The target was a bacterial DUF2087 domain-containing protein.

Target sequence: MSRDPIEGYFDREGRLMLWPSRKRGDLRQLVLKRLIARFEPEREYSEMEVNAILKAAHTFEDPALLRRELFDGGFLDRLPDGSRYRRIISEDDASPPA

Starting antibody Fv, numbered sequentially along each chain: VH: EVKLHQSGAELVNPGASVKISCKAPGYNLTSRAFEWVKQRPGHGLEWIGEILLKIGRANYNEKFKDKATFTADTSSNTAYMQLSSLTSDDSAVYYCAKGLFEYWGQGTTVTVSS VL: DIELTQSPSSMYASLGERVTITCKASQDISNLLNWFQQKPGKSPKTLIYHTTELADGVPSRFSGSGSGQDYSLIISSLEFEDMGIYYCLQYNNYPYTFGGGTKLELK

Co-folded model of the target and the binder:
């Protein structure tokens, strides 16, 4: 009954198994939205820390691809020194604590 | 197929400025960086920098930080590069690109008269 | 800055020949590398992005491979329309840098 268009891209542990075709940019955006949820909104990360989170989040051994896509898609900010990252906060992500 | 459209060729005097446009019709301007590239005969391709519209920040190659200024108009899906204080070394073809360099504009030739 | 060294800088090849062009990075670039073709008077056209992914509309005779510092573009059977200049680009580190190009000419 699920209407989740990216359900088949994740395993039962919630890890991304396959990066969608580039012709499916719509699916790529949904995947990236799910991946960014593993990052804390108020924390800086080194590149190694970002890669470690992404390695735990997918199965095909390409954290650099996912890191770059998160950055290019506007989900991660690469700070001006080029070595640190921060999650970009949208209005939808800024839910009040409850 | 995404096509980037750049403004036409420019013939300008030394010391002047020029503004090059790059339009990405039907493409979400805010989701990806616009990249700018310079090509001179015999000098290959040089990355000038990028504009990250969702973040509102430009990143420049240090070599060009005092030469180029990037802006954008999200309502028209158009990015701009202004080149200032033009010299003969600025005579080149300038390209825009998007989608991690997957899509390229047709190029804009700038000729600075000597 | 990361240097990309392309080899050869120019070459002659015959129709139907297998052509290999290499791009060596001065440090690990984690497969964040694209290949482009440029014909005289034209803009670059993307052949391969992310080391191995064939761009839309590019013939299957083109392929890419590599990892770490060492990358290759392969044309399995050269066609007349494949003449031009080939460039690699890394986008792992600022500033992004291009290789010096490989000019491919018909023998």
């Amino acid at each position: 009954m699920s209407r989740d268009p990216i359900e088949g891209y994740f395993d039962r542990e919630g890890r991304l198994m396959l990066w969608p075709s580039r012709k499916r940019g719509d699916l790529r955006q949904l995947v990236l939205k799910r991946l960014i949820a593993r990052f804390e909104p108020e924390r800086e990360y080194s590149e190694m820390e970002v890669n470690a989170i992404l390695k735990a989040a997918h199965t095909f051994e390409d954290p650099a691809l996912l890191r770059r896509e998160l950055f290019d898609g506007g989900f991660l900010d690469r700070l001006p020194d080029g070595s640190r990252y921060r999650r970009i906060i949208s209005e939808d992500d800024a839910s009040p604590p409850a | 197929e995404v096509k980037l459209h750049q403004s036409g060729a420019e013939l300008v005097n030394p010391g002047a400025s020029v503004k090059i446009s790059c339009k990405a019709p039907g493409y979400n301007l805010t989701s990806r960086a616009f990249e700018w590239v310079k090509q001179r005969p015999g000098h290959g391709l040089e990355w000038i920098g990028e504009i990250l519209l969702k973040i509102g920040r430009a990143n420049y190659n240090e070599k060009f930080k005092d030469k180029a200024t990037f802006t954008a108009d999200t309502s028209s899906n158009t990015a701009y590069m202004q080149l200032s204080s033009l010299t003969s070394d600025d005579s080149a073809v300038y390209y825009c690109a998007k989608g991690l360099f997957e899509y390229w504009g047709q190029g804009t030739t700038v000729t600075v008269s000597s | 800055d990361i240097e990309l060294t392309q080899s050869p800088s120019s070459m002659y090849a015959s129709l139907g020949e297998r052509v290999t062009i290499t791009c060596k990075a001065s440090q690990d670039i984690s497969n964040l590398l694209n290949w482009f073709q440029q014909k005289p008077g034209k803009s670059p056209k993307t052949l391969i992005y992310h080391t191995t992914e064939l761009a839309d509309g590019v013939p299957s005779r083109f392929s890419g491979s590599g990892s770490g510092q060492d990358y290759s573009l392969i044309i399995s059977s050269l066609e007349f329309e494949d003449m031009g200049i080939y460039y690699c680009l890394q986008y792992n580190n600022y500033p992004y840098t291009f290789g010096g190009g490989t000019k491919l000419e018909l023998k």

All structures and outcomes were computed rather than measured, so statements about binding are predictions.

The first variant, VL H50K, was strongly disfavored by the calculation. VL His50 had hydrogen-bonded to target Asp62 and rested against Leu65. With lysine, no reliable pose emerged, suggesting that a flexible cation could not replace the compact ring.

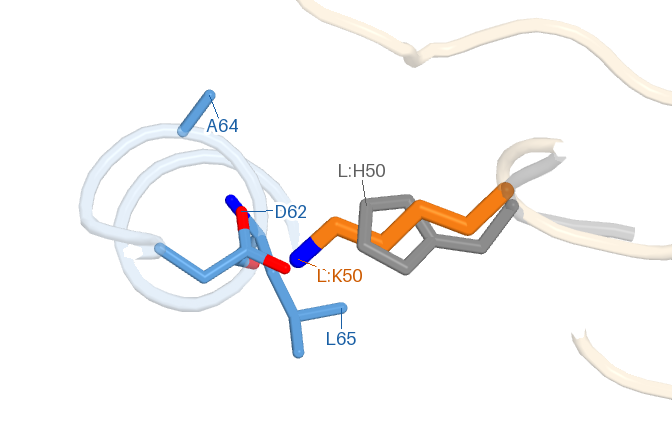
VL H50K is overlaid on the earlier pose near target Asp62, Ala64 and Leu65 (blue), with the old side chain gray and the new one orange. Here and below, any dashes link polar atoms that lie close in one sampled model; the text counts only contacts that most of the models share.

VH R57K/VL S30R was expected to reduce affinity sharply. VH Arg57 had formed a salt bridge with target Asp77 and a hydrogen bond to the Arg78 backbone, whereas VL Ser30 only grazed Ala64. The variant could not be placed with confidence, and neither swap could be blamed individually.

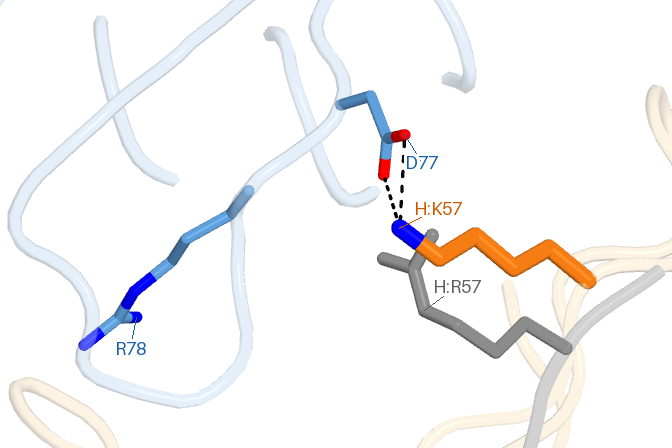
VH R57K is shown with target Asp77 and Arg78.

The calculation favored VH T30Y/S31K, which became the working design. Both original CDR-H1 residues had contributed little contact. VH Tyr30 now lay against target Gln29 and Gly73 and hydrogen-bonded to Glu69, while VH Lys31 paired with Glu69 and touched Asp72. The longer side chains probably helped by reaching this acidic patch, although their contributions were not separated.

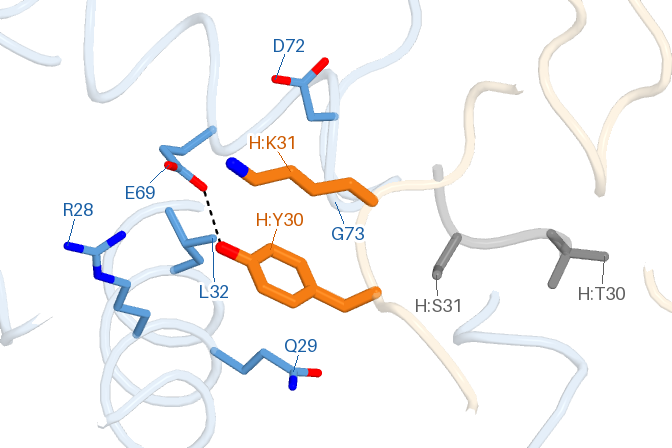
VH T30Y/S31K is shown near target Gln29, Glu69, Asp72 and Gly73, with the old binder overlaid on the new pose.

VH L100D was expected to enhance affinity and was carried forward. In CDR-H3, leucine's nonpolar contact with target Arg68 gave way to a salt bridge. This pairing apparently outweighed any repulsion from the nearby target carboxylates of Glu69 and Asp72.

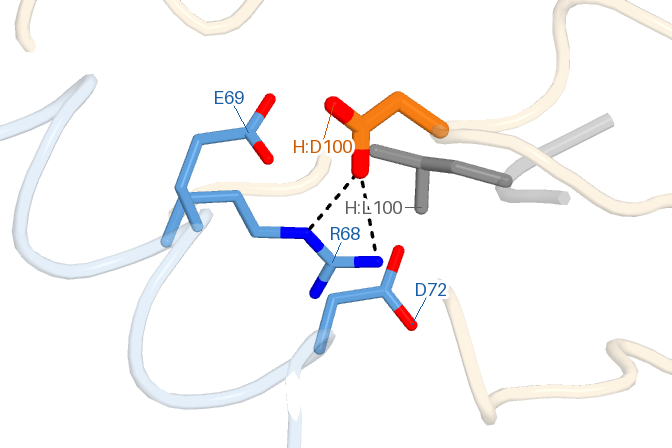
VH L100D is shown with target Arg68, Glu69 and Asp72.

A large loss of affinity was predicted for VH R32D/VL Y94F. VH Asp32 kept a backbone hydrogen bond with target Asp72 but lacked the arginine's contacts with Gly73. VL Phe94 still touched target Arg78, without the tyrosine's hydrogen bond to it or contact with Gly82. Either the added acid near Asp72 or the missing hydroxyl could have contributed.

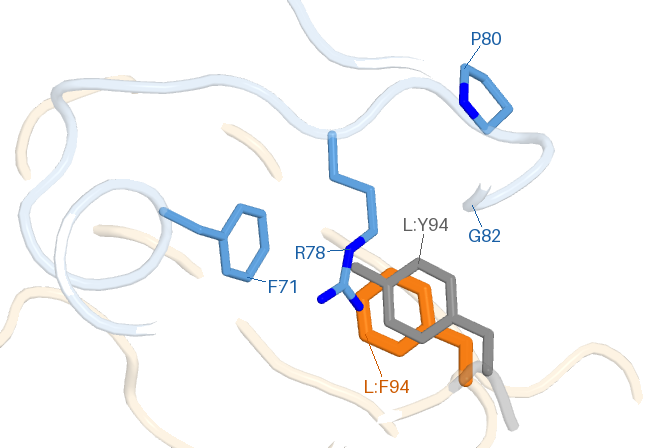
VL Y94F is shown with target Phe71, Arg78, Pro80 and Gly82.

VL N92W was heavily disfavored. The CDR-L3 asparagine had hydrogen-bonded to target Arg67, whereas tryptophan bonded to Arg68 through its backbone. The pose shifted and VH Tyr30 lost contact with target Gln29, Leu32 and Glu69, suggesting that the bulky indole fitted poorly.

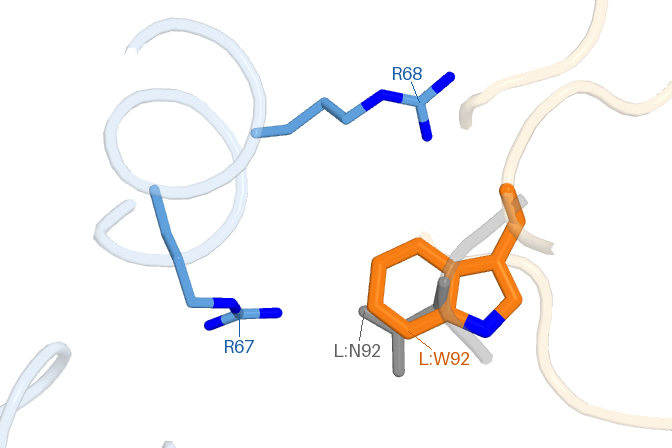
VL N92W is shown with target Arg67 and Arg68.

VH Y103G/VL Y49K was also expected to reduce affinity substantially. The framework residue VL Tyr49 had lain against target Arg22 and hydrogen-bonded to it; lysine instead put a potentially repulsive charge near Arg28. VH Gly103 lost the tyrosine's marginal contact with Arg22. The pose moved, again disrupting the contacts of VH Tyr30.

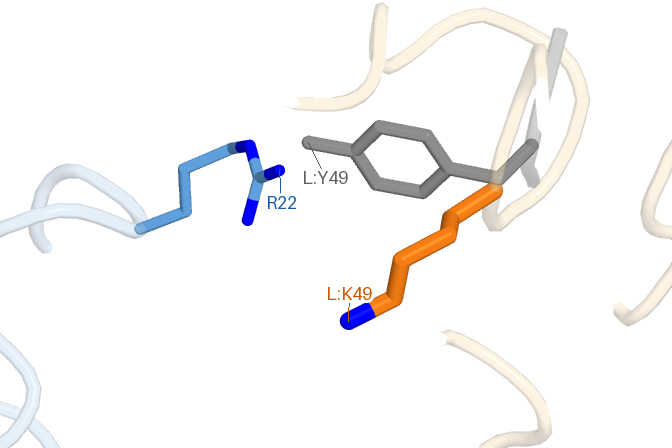
VL Y49K is shown with target Arg22.

The calculation strongly disfavored VL Y91D. Like the tyrosine, aspartate touched target Arg68, but it formed no salt bridge, and VH Arg32 and Ala33 lost backbone hydrogen bonds to target Asp72. The aromatic ring may have supported the surrounding interface in a way that a short acid could not.

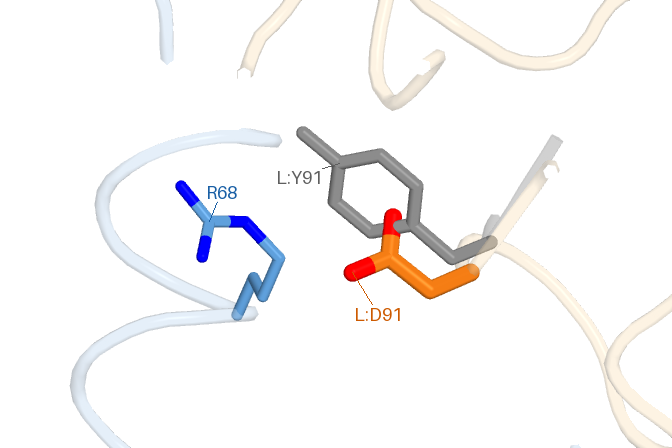
VL Y91D is shown with target Arg68.

For VH Y103E, the expected reduction in affinity was large. The tyrosine had only brushed target Arg22, and glutamate made no stable contact, so direct interactions did not explain the result. Because the pose shifted in both variants lacking VH Tyr103, this residue may have helped to position CDR-H3.

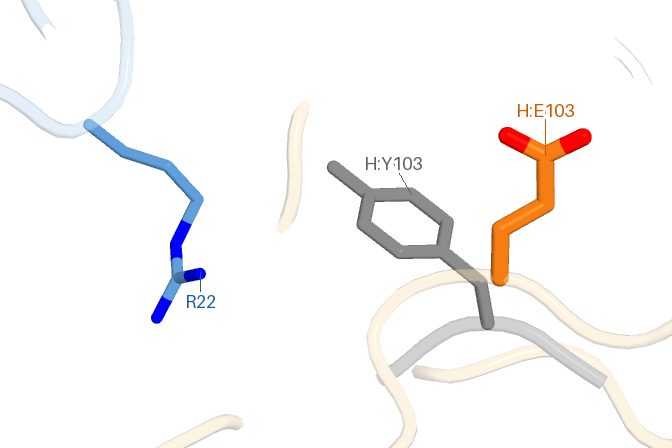
VH Y103E is shown with target Arg22.

VH L52F/R57G was markedly disfavored. In CDR-H2, VH Phe52 met target Phe71 as leucine had, while VH Gly57 gave up the arginine's packing and salt bridge with Asp77. Losing that bridge was a plausible cause, although neither replacement of VH Arg57 was tested alone.

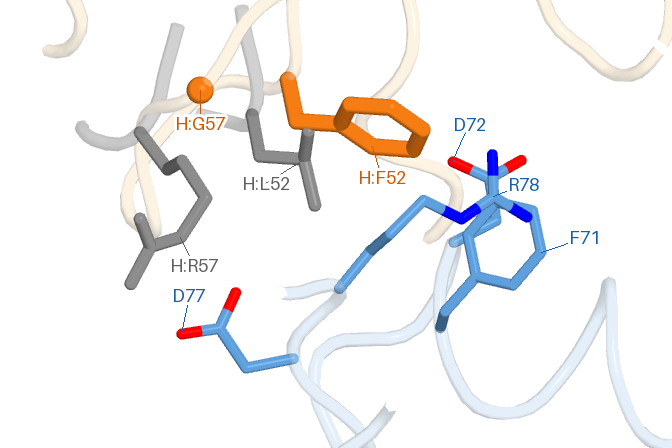
VH L52F/R57G is shown with target Phe71, Asp72, Asp77 and Arg78.

VH R32N/I55T left predicted affinity essentially unchanged and was not adopted. VH Asn32 preserved the backbone hydrogen bonds to target Asp72 and touched Gly74 instead of Gly73. VH Thr55 kept the isoleucine's contact with target Ile88 but not Gly74. VH position 32 thus appeared to work largely through its backbone, without needing a positive charge.

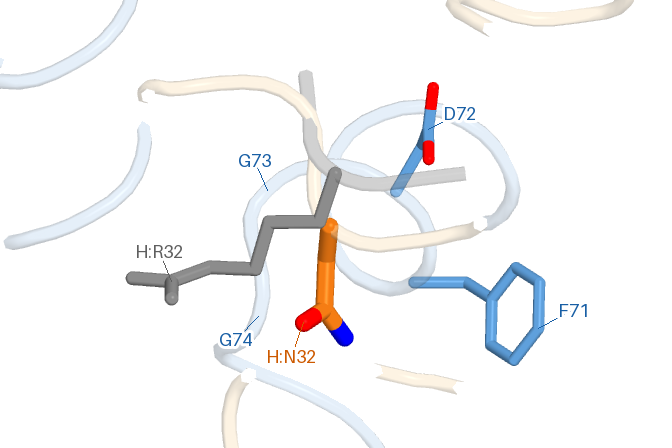
VH R32N is shown with target Phe71, Asp72, Gly73 and Gly74.

VH N28G/D100Q was expected to reduce affinity. Neither residue at VH position 28 contacted the target steadily. VH Gln100 hydrogen-bonded to target Glu69 and Asp72 but gave up the Arg68 salt bridge, which appeared to be worth more, though glycine could also have affected CDR-H1.

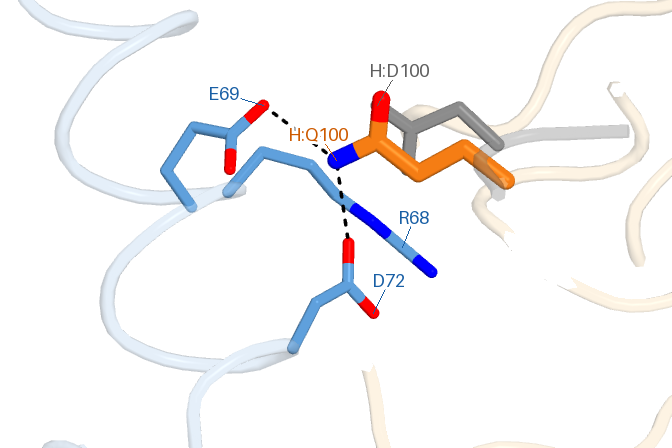
VH D100Q is shown with target Arg68, Glu69 and Asp72.

VH A33V/VL N93K was favored by the calculation and became the working design. VH Val33 retained alanine's backbone hydrogen bond to target Asp72 and added packing against Phe71 and Asp72. VL Lys93 reached target Glu47 with a salt bridge, where asparagine had made no lasting contact. New bridges also joined VH Lys31 to target Asp72 and VH Glu50 to target Arg68. Closer packing and charge pairing could both have helped.

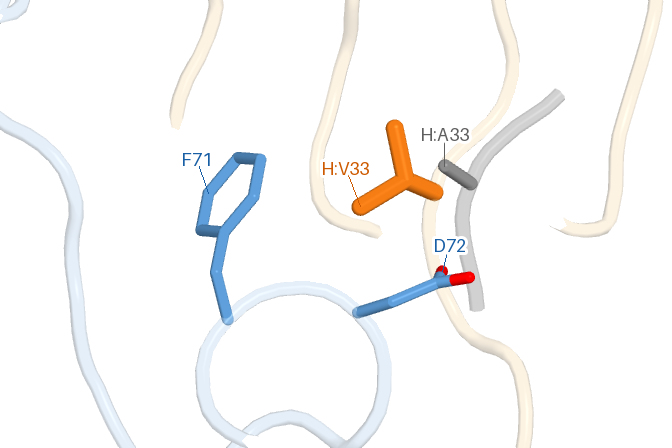
VH A33V is shown with target Phe71 and Asp72.

Predicted affinity fell with VH D100L/VL Y94S. The restored VH Leu100 touched target Arg68, Glu69 and Asp72 without a salt bridge, and VL Ser94 lost the tyrosine's packing against Arg78 and Gly82. The result agreed with a preference for aspartate at VH position 100, though the missing ring may also have mattered.

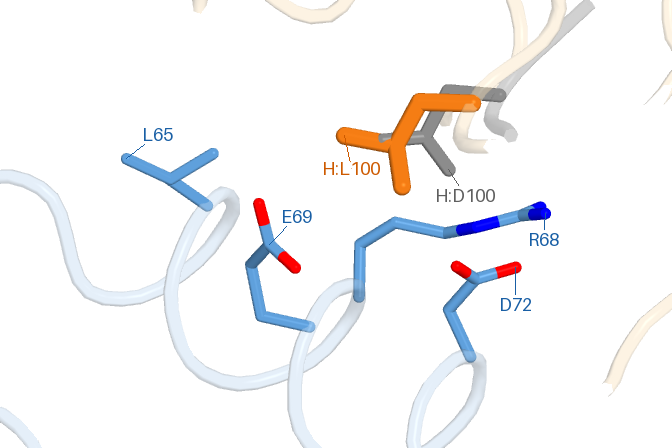
VH D100L is shown with target Leu65, Arg68, Glu69 and Asp72.

The calculation was largely indifferent to VL A55L/D56G, and the working design stood. In CDR-L2, VL Leu55 remained as peripheral to target Arg22 as alanine had been. VL Gly56 lost the aspartate's salt bridge to Arg22, but VL Glu53 formed one instead, perhaps compensating.

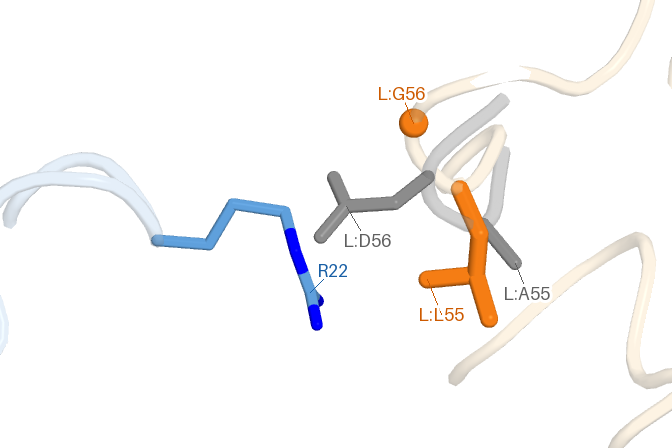
VL A55L/D56G is shown with target Arg22.

VH E50Y/VL Y49N was disfavored. VH Tyr50 kept contact with target Phe71 and hydrogen-bonded to the Arg78 backbone, but lacked the glutamate's bridge to Arg68. VL Asn49 scarcely reached target Arg22, which the tyrosine had held by packing and hydrogen bonding. Weaker engagement of either arginine could have explained the decline.

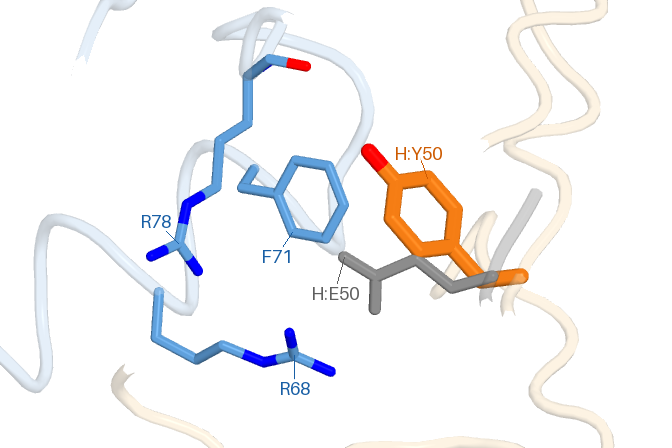
VH E50Y is shown with target Arg68, Phe71 and Arg78.

VL Y96W was expected to reduce affinity greatly. The CDR-L3 tyrosine had hydrogen-bonded to target Arg68 and Arg78, whereas tryptophan made only glancing contact with them. Aromatic character alone seemed insufficient, pointing to a role for the tyrosine hydroxyl.

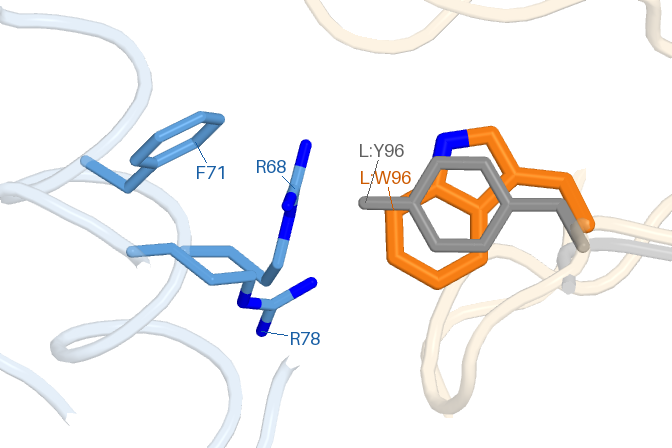
VL Y96W is shown with target Arg68, Phe71 and Arg78.

VL L32F/Y94V was strongly disfavored. VL Phe32 added target Leu65 to leucine's contacts with Ala64 and Arg68, but VL Val94 largely lost the tyrosine's hold on Arg78 and Gly82. The bridge from VH Glu50 to target Arg68 also disappeared. Every variant replacing VL Tyr94 was disfavored, although each carried another swap.

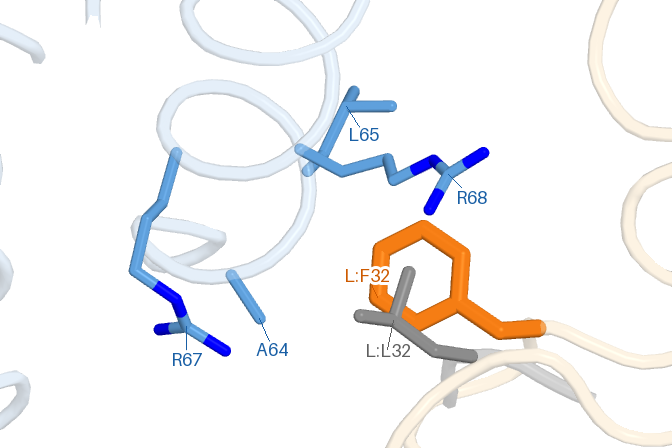
VL L32F is shown with target Ala64, Leu65, Arg67 and Arg68.

The best design combined VH T30Y/S31K/A33V/L100D with VL N93K. It had a confidently modelled interface and was strongly favored over the starting design.

Final sequence: VH: EVKLHQSGAELVNPGASVKISCKAPGYNLYKRVFEWVKQRPGHGLEWIGEILLKIGRANYNEKFKDKATFTADTSSNTAYMQLSSLTSDDSAVYYCAKGDFEYWGQGTTVTVSS VL: DIELTQSPSSMYASLGERVTITCKASQDISNLLNWFQQKPGKSPKTLIYHTTELADGVPSRFSGSGSGQDYSLIISSLEFEDMGIYYCLQYNKYPYTFGGGTKLELK

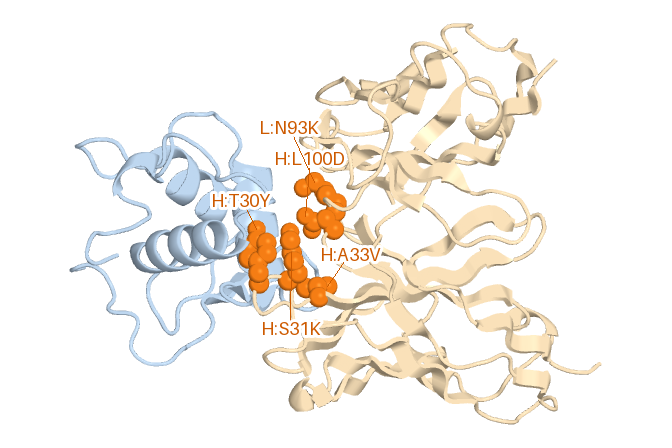
The final complex is shown with the target pale blue, the binder pale orange and side chains differing from the start as orange spheres.

Overall, the predictions favored a binder that matched the mixed charges of the target helix bearing Arg68, Glu69 and Asp72. Arg68 was best served by acids at VH positions 35, 50 and 100, together with packing from VL Tyr91 and a hydrogen bond from VL Tyr96. Target Glu69 and Asp72 suited the pairing of VH Tyr30 and Lys31, with backbone hydrogen bonds from VH positions 32 and 33 also holding Asp72. Target Phe71 was covered by the aliphatic VH Val33 and Leu52.

Around this core, the favored design placed VH Arg57 against target Asp77, VL Lys93 against target Glu47, and VL His50 against target Asp62. Tyrosines at VL positions 49 and 94 engaged target Arg22 and Arg78, respectively, although support for these, as for VH Arg57 and VL Lys93, came only from paired swaps.

The clearest changes to avoid were tryptophan at VL position 92 or 96, lysine at VL position 50, and an acid in place of VL Tyr91 or VH Tyr103. The calculation tended to reward new contacts from underused positions, provided that the existing tyrosines and salt bridges at the core were preserved.